The nanobody covers a two-part surface on its target, a phage tail protein. CDR2 and the neighbouring framework run along the target's N-terminal strand, while CDR3 lies over the end of a nearby helix.

Target: MATTCRTADGDMLDSLCYHVYGHLLGCVEATLDANPGLADEQQPFRAGLLISFPDMPVVNVEQVRLWD

Starting nanobody: QVQLVESGGGPVEAGGSLRLSCAASGRTSSINLMAWFRQAPGKEREFLSVLSLRLDMTSIADSVKGRFTMSRDPAKITVYLQMNGLKPEDTAVYYCAASRRRLLIHSGRLSAYDDWGQGTQVTVSS

Predicted starting complex, target first:
Amino acid sequence: MATTCRTADGDMLDSLCYHVYGHLLGCVEATLDANPGLADEQQPFRAGLLISFPDMPVVNVEQVRLWD
Amino acid sequence: QVQLVESGGGPVEAGGSLRLSCAASGRTSSINLMAWFRQAPGKEREFLSVLSLRLDMTSIADSVKGRFTMSRDPAKITVYLQMNGLKPEDTAVYYCAASRRRLLIHSGRLSAYDDWGQGTQVTVSS
């Protein structure tokens, strides 16, 4: 499954990764590696950045969810 | 209390393109996810793509990656499925679905979706 996001003002990469994977083990680093230049962007992000989320192990979404 | 109406299906020749639309009405402010599924004759309903309206985040199934793209109208609760390079194997009824639940974006299970459209037929001839 290929996942992408367009950022809104105030987005943080760790929060976005958590919504994709359900955990943060190695996810931020892998996402930075998959998106050249993203590490240079200041967080919280400005709106309009495009982020591709690499395929990584996810937590089983049917058993574990965090509600906002 | 959410109504979903698909449109844009029909016959198309192999290699062609179609753009499906799904318009939501009713209590649309409660929708968090919108998704596309399809069901070919004699097969189970297959997940294709999901978009989080809250996060503007999209996931697409590997089986159609590179050919199908999901998008939304920023002004209204309408989502699209752009289908390029269509094959006879893509012949199916295409369904729009919506979830009011705050789920992870890769939730492709049928039980995750609360509301379903009637479907639109896509027929790809060789």

All the structures and changes in binding described here are computed, and none has been checked by experiment. Numbering is sequential along each chain and follows no antibody scheme. Every swap is in the nanobody, and target residues are marked as such.

## Mutant 1: M57F and S59W

Both swaps are in CDR2. M57 packs against target T3, C5, L16, V20 and F53, while S59 touches target M1 and hydrogen-bonds to target T3. The mutant is predicted to bind worse than the starting design. It has no reliable pose. Two aromatic rings may crowd the strand, but their effects can't be separated.

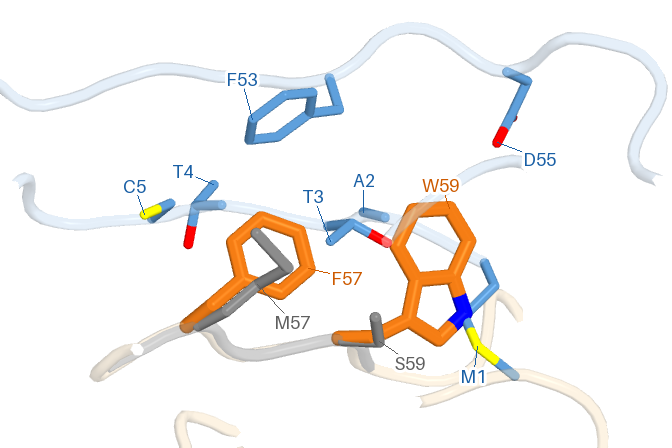
M57F and S59W overlaid on the starting pose near target M1, T3, C5 and F53, with old side chains gray, new ones orange and target residues blue. Dashes in these pictures mark polar contacts in a single prediction; only those that persist from model to model count as bonds in the text.

## Mutant 2: S59I

This swap replaces the small hydroxyl-bearing side chain beside target M1 and T3 with a branched hydrocarbon. It is computed to be unfavorable. The complex can't be placed with confidence, but isoleucine probably suffers from both extra bulk and the loss of serine's hydrogen bond.

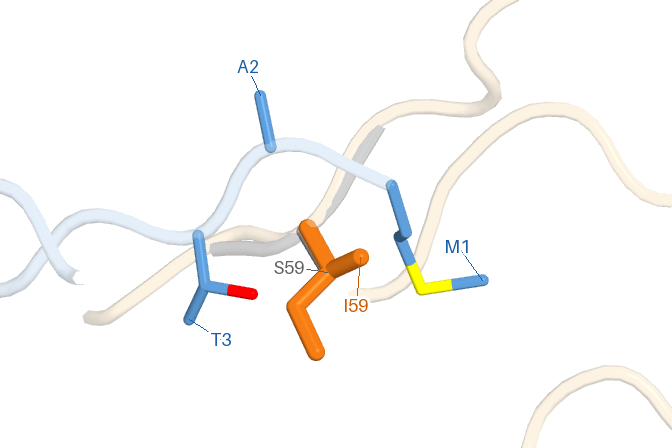
S59I overlaid on the starting pose beside target M1, A2 and T3.

## Mutant 3: D56H

D56, also in CDR2, makes a backbone-to-backbone hydrogen bond with target R6. With histidine here, predicted binding is about unchanged. H56 keeps the same bond, which needs no particular side chain and may explain the tolerance.

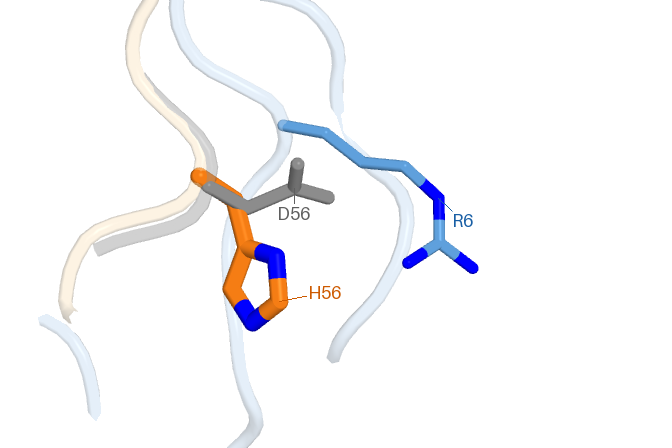
D56H next to target R6.

## Mutant 4: M57S

Serine replaces the long methionine that reaches from target T3 and C5 across to L16, V20 and F53. The mutant scores level with the starting design.

S57 touches only target C5, and the pose shifts. D56 gains a salt bridge to target R6, and L103 in CDR3 settles against target Y18 and H19, while I105 loses its packing on target V20. The gains may offset the losses, so methionine's reach seems dispensable.

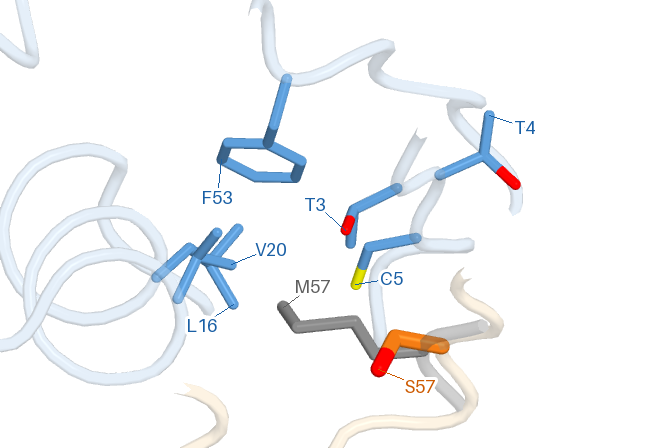
M57S among target T3, C5, L16, V20 and F53.

## Mutant 5: S59Y

Tyrosine keeps a hydroxyl where S59 bonds to target T3, but carries it at the end of a ring. This swap is predicted to impair binding. No dependable pose emerges, and the likely trouble is that the ring holds the hydroxyl too far out to stand in for serine's.

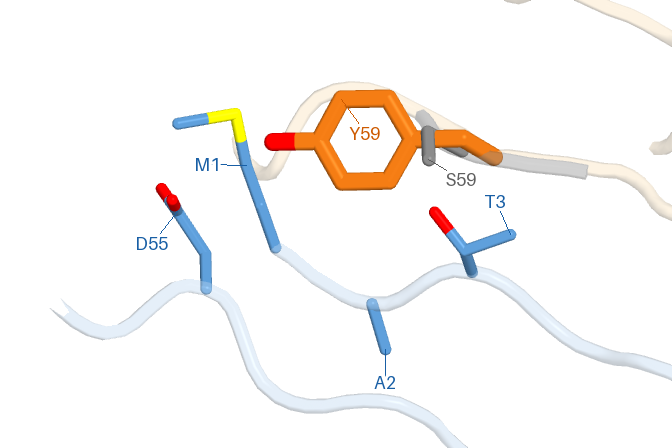
S59Y near target M1, A2, T3 and D55.

## Mutant 6: R102W and L103T

In CDR3, R102 only grazes target W67, and L103 has no consistent contact in the starting pose. The double mutant performs about as well as the starting design in silico. Its pose is uncertain, so the tie says little about either side chain, and neither swap is kept.

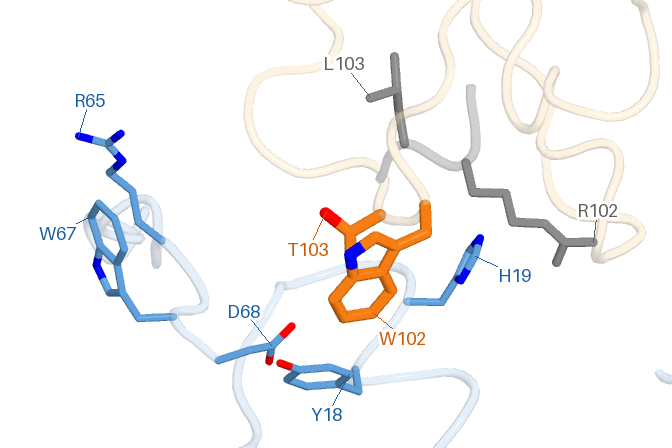
R102W and L103T with target Y18, H19 and W67.

## Mutant 7: S59P

Proline takes the place of the serine that lies along target M1 and T3. The mutant scores below the starting design. Again there is no trustworthy pose. Proline lacks the hydroxyl and may also distort the backbone between T58 and I60, which pair with target T4 and A2.

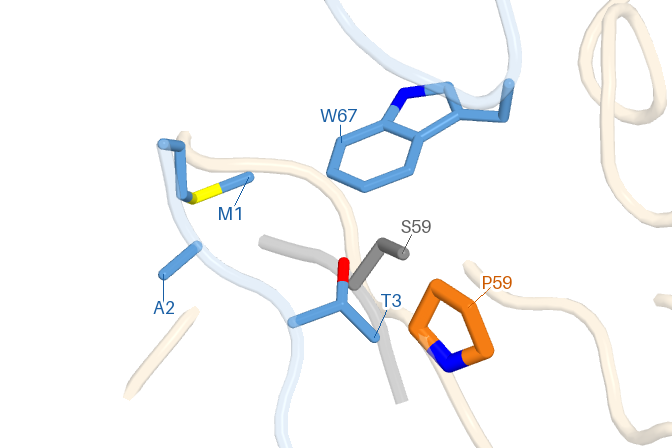
S59P near target M1, A2 and T3.

## Mutant 8: M57I

The flexible methionine against target T3, C5, L16, V20 and F53 becomes a shorter, β-branched hydrophobe. This mutant is predicted to bind far better, and it becomes the best design so far.

I57 packs on just target C5 and V20, and the pose shifts. L55 now reaches target L16, and L103 rests on target Y18 and H19. S59 loses its contact with target M1, L104 stops packing on target H19, and D62 is no longer near the like-charged target D55.

Isoleucine favors an extended backbone, so it plausibly steadies the strand pairing while keeping the contact with target V20 that serine gives up. Fit seems to matter more than reach.

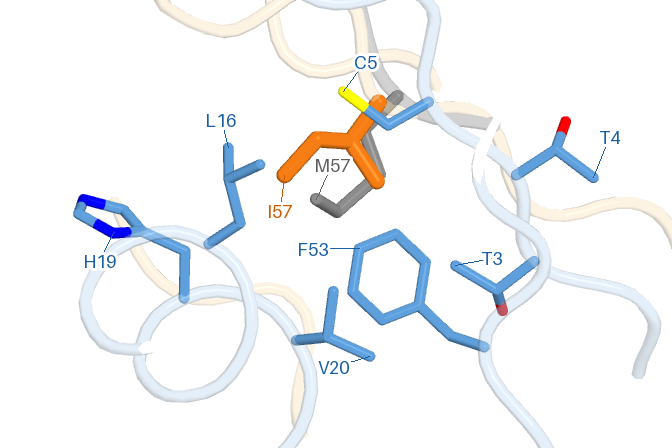
M57I among target C5, L16, H19, V20 and F53.

## Mutant 9: L103N

With I57 carried forward, L103 lies against target Y18 and H19. Changing it to asparagine is computed to be unfavorable. N103 keeps target H19 but loses Y18. Nanobody S52 gains a hydrogen bond to target H19, and both S52 and I57 pack against that residue. In this setting, those additions apparently don't repay the lost hydrophobic contact.

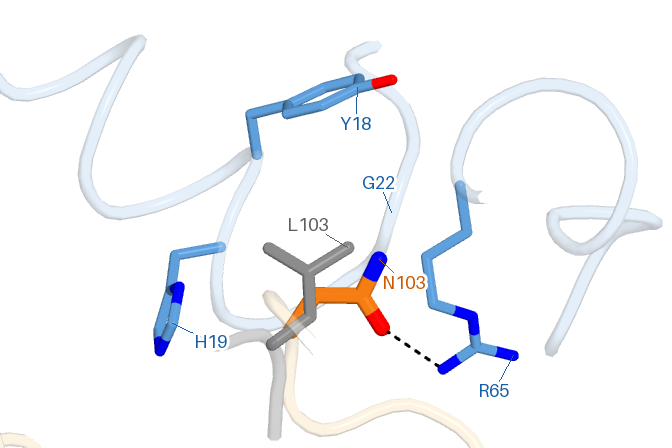
L103N beside target Y18, H19 and G22.

## Mutant 10: I57M and L103N

This mutant restores methionine where I57 meets target C5 and V20, and puts asparagine where L103 meets target Y18 and H19. It underperforms the best design so far by a wide margin in silico.

M57 regains target L16 and F53, S59 regains target M1, and N103 touches only target H19. The drop is larger than with L103N alone, which supports isoleucine's advantage even though methionine touches more of the target.

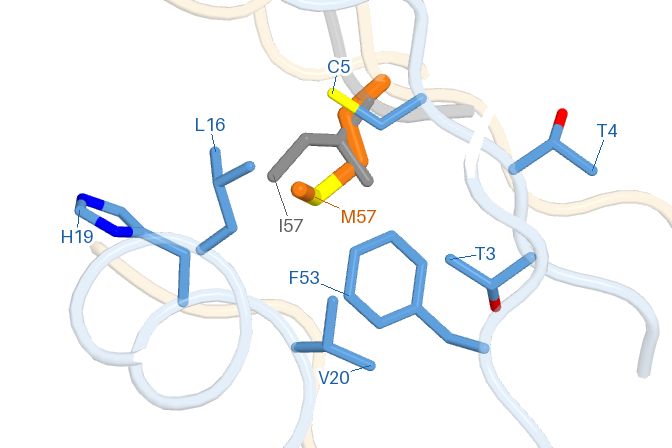
I57M among target C5, L16, V20 and F53.

## Mutant 11: S59E

In the I57 design, S59 packs on target T3 and hydrogen-bonds to it. Glutamate here is predicted to impair binding severely. The modelling settles on no clear pose, but a long, charged side chain is probably hard to accommodate so close to the target strand.

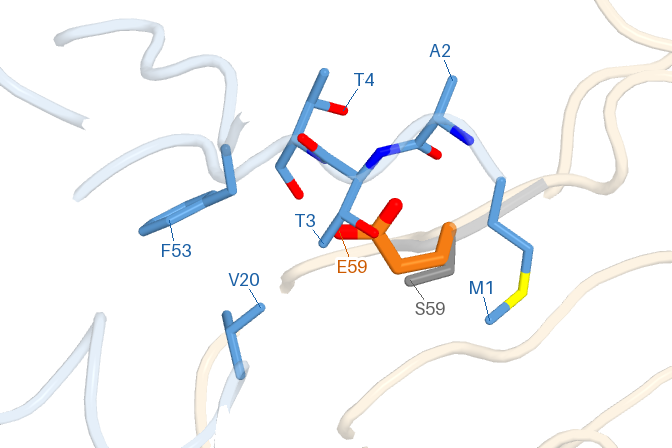
S59E overlaid on the earlier pose near target M1, T3, V20 and F53.

## Mutant 12: S59N

Asparagine offers a neutral amide in place of the hydroxyl that bonds to target T3. The mutant scores far below the best design so far. Its pose is also unresolved. Polarity alone seems insufficient, and serine's size and geometry probably matter.

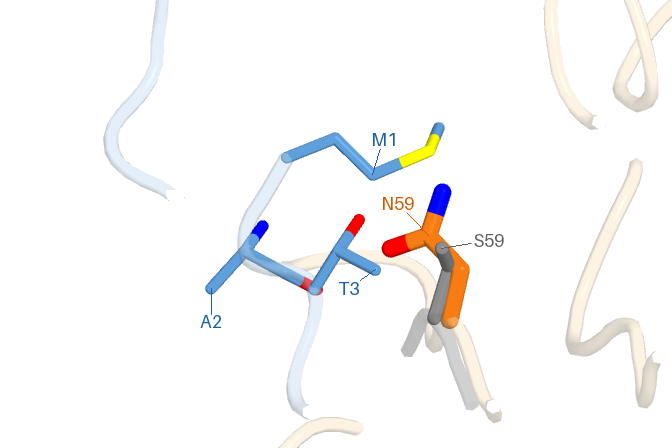
S59N beside target M1, A2 and T3.

## Mutant 13: D56G

In the current pose D56 forms a salt bridge with target R6, and glycine removes that side chain entirely. The swap is computed to be roughly neutral.

G56 only brushes target T4 and C5. S59 picks up target M1, and L55 loses target L16. Taken with D56H, this suggests that the acid contributes little, perhaps because water competes for the charges. D56 stays in place.

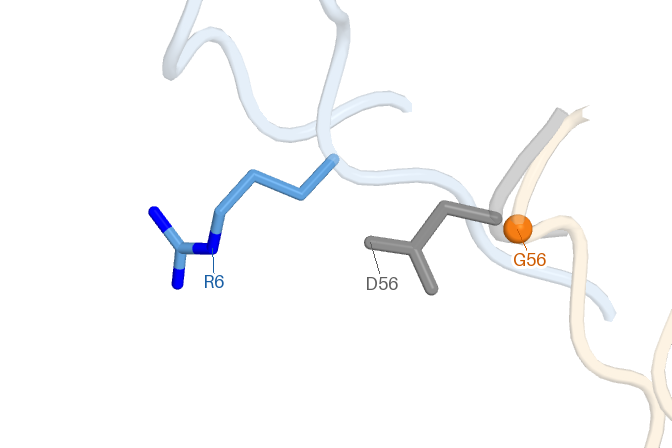
D56G next to target R6.

## Mutant 14: S59D

Aspartate puts a short acid where S59 bonds to target T3. The mutant is predicted to bind much worse, and no convincing pose is found. Shortening the acid is no remedy, and since neutral asparagine also fares badly, charge is unlikely to be the whole explanation.

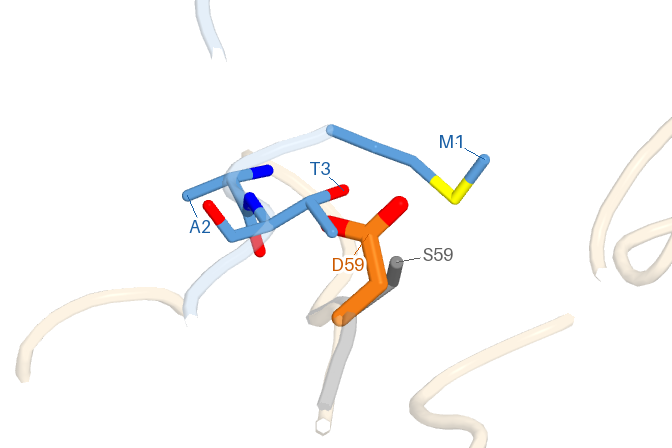
S59D overlaid on the earlier pose beside target M1, A2 and T3.

## Mutant 15: I57L and T58K

I57 packs on target C5 and V20, and its CDR2 neighbour T58 pairs through its backbone with target T4. Together, the swaps underperform the best design so far in silico.

L57 keeps both contacts and adds target F53, K58 keeps the backbone bond, and S59 touches target M1. The contacts don't explain the decline. Both positions lose β-branching, and lysine may sit poorly near target R6, but neither swap is tested alone.

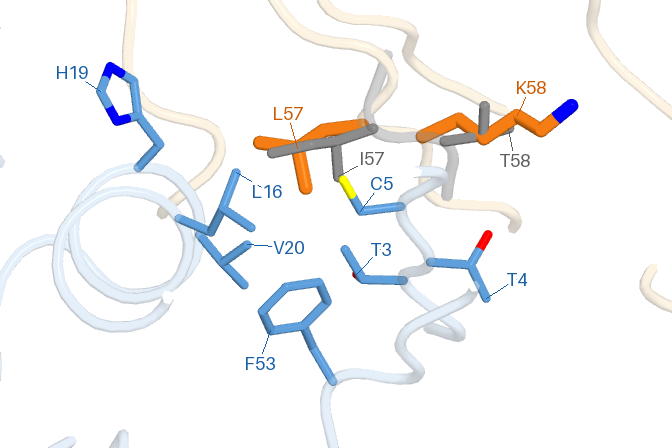
I57L and T58K with target T4, C5, V20 and F53.

## Mutant 16: T58W

Here only T58 changes, putting a large indole on the residue whose backbone bonds to target T4. The swap is predicted to improve binding, making this the best design so far.

W58 keeps the bond and packs across target T4, C5 and R6. D56 also packs on target R6 and S59 on target M1, although L55 loses target L16 and D62 is again close to target D55.

Neighbouring side chains on a strand point in opposite directions, so the indole probably covers a face of the target strand that I57 can't reach. That added packing is the likely benefit.

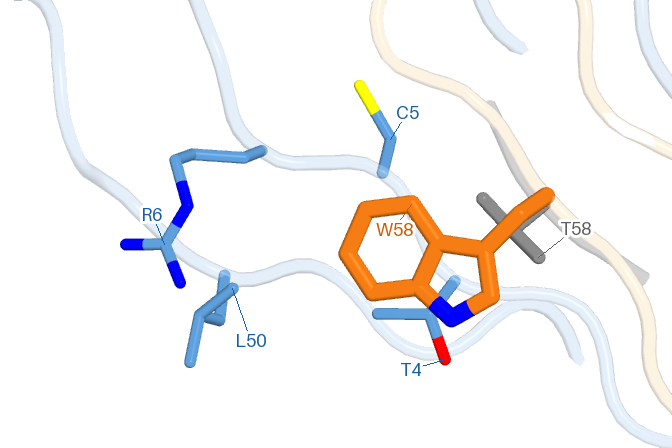
T58W with target T4, C5, R6 and L50.

## Mutant 17: L103N and I105A

These CDR3 swaps are made with I57 and W58 in place. L103 packs on target Y18 and H19, while I105 touches target Y21 and G22 and makes a backbone bond with target V20. The pair scores above the best design so far and is kept.

N103 lies against target H19 and G22, and A105 retains only the backbone bond. As in mutant 9, S52 hydrogen-bonds to target H19, and S52 and I57 pack against it.

L103N alone is computed to be unfavorable on the earlier background, so context seems to matter. Alanine may give the loop room to settle around the helix end. However, W58 is also new since that test and I105A is never tried alone, so neither swap can take the credit.

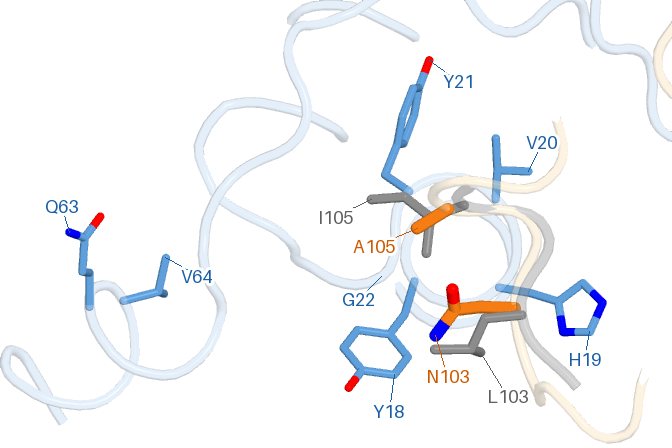
L103N and I105A with target Y18, H19, V20, Y21 and G22.

## What this target wants

The best design overall carries M57I, T58W, L103N and I105A. It is predicted to bind far better than the starting nanobody, with a confidently modelled interface.

Final nanobody: QVQLVESGGGPVEAGGSLRLSCAASGRTSSINLMAWFRQAPGKEREFLSVLSLRLDIWSIADSVKGRFTMSRDPAKITVYLQMNGLKPEDTAVYYCAASRRRNLAHSGRLSAYDDWGQGTQVTVSS

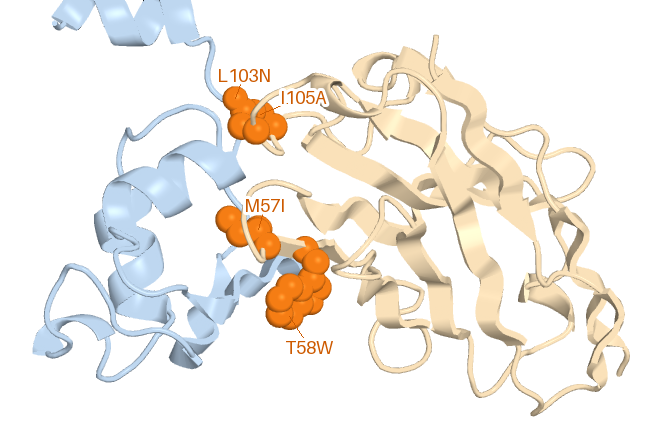
The whole final complex, with the target pale blue, the nanobody pale orange and the changed side chains as orange spheres.

The predictions favor a binder that pairs backbone to backbone with target A2, T4 and R6, using nanobody positions 60, 58 and 56. Along that strand, they prefer compact isoleucine at 57 against target C5 and V20, tryptophan at 58 across target T4 to R6, and serine at 59 bonded to target T3. The side chain at 56 seems to matter little.

At the helix end, the favored design surrounds target H19 with S52, L55, I57 and N103, while the CDR3 backbone bonds to target H19 and V20. Asparagine at 103 is favored only alongside A105 and W58, and otherwise leucine is the safer predicted choice.

Above all, the predictions argue against bulk, acids, asparagine or proline at 59, where every replacement tried is computed to be unfavorable. They also discourage returning to methionine at 57 for the sake of its extra contacts.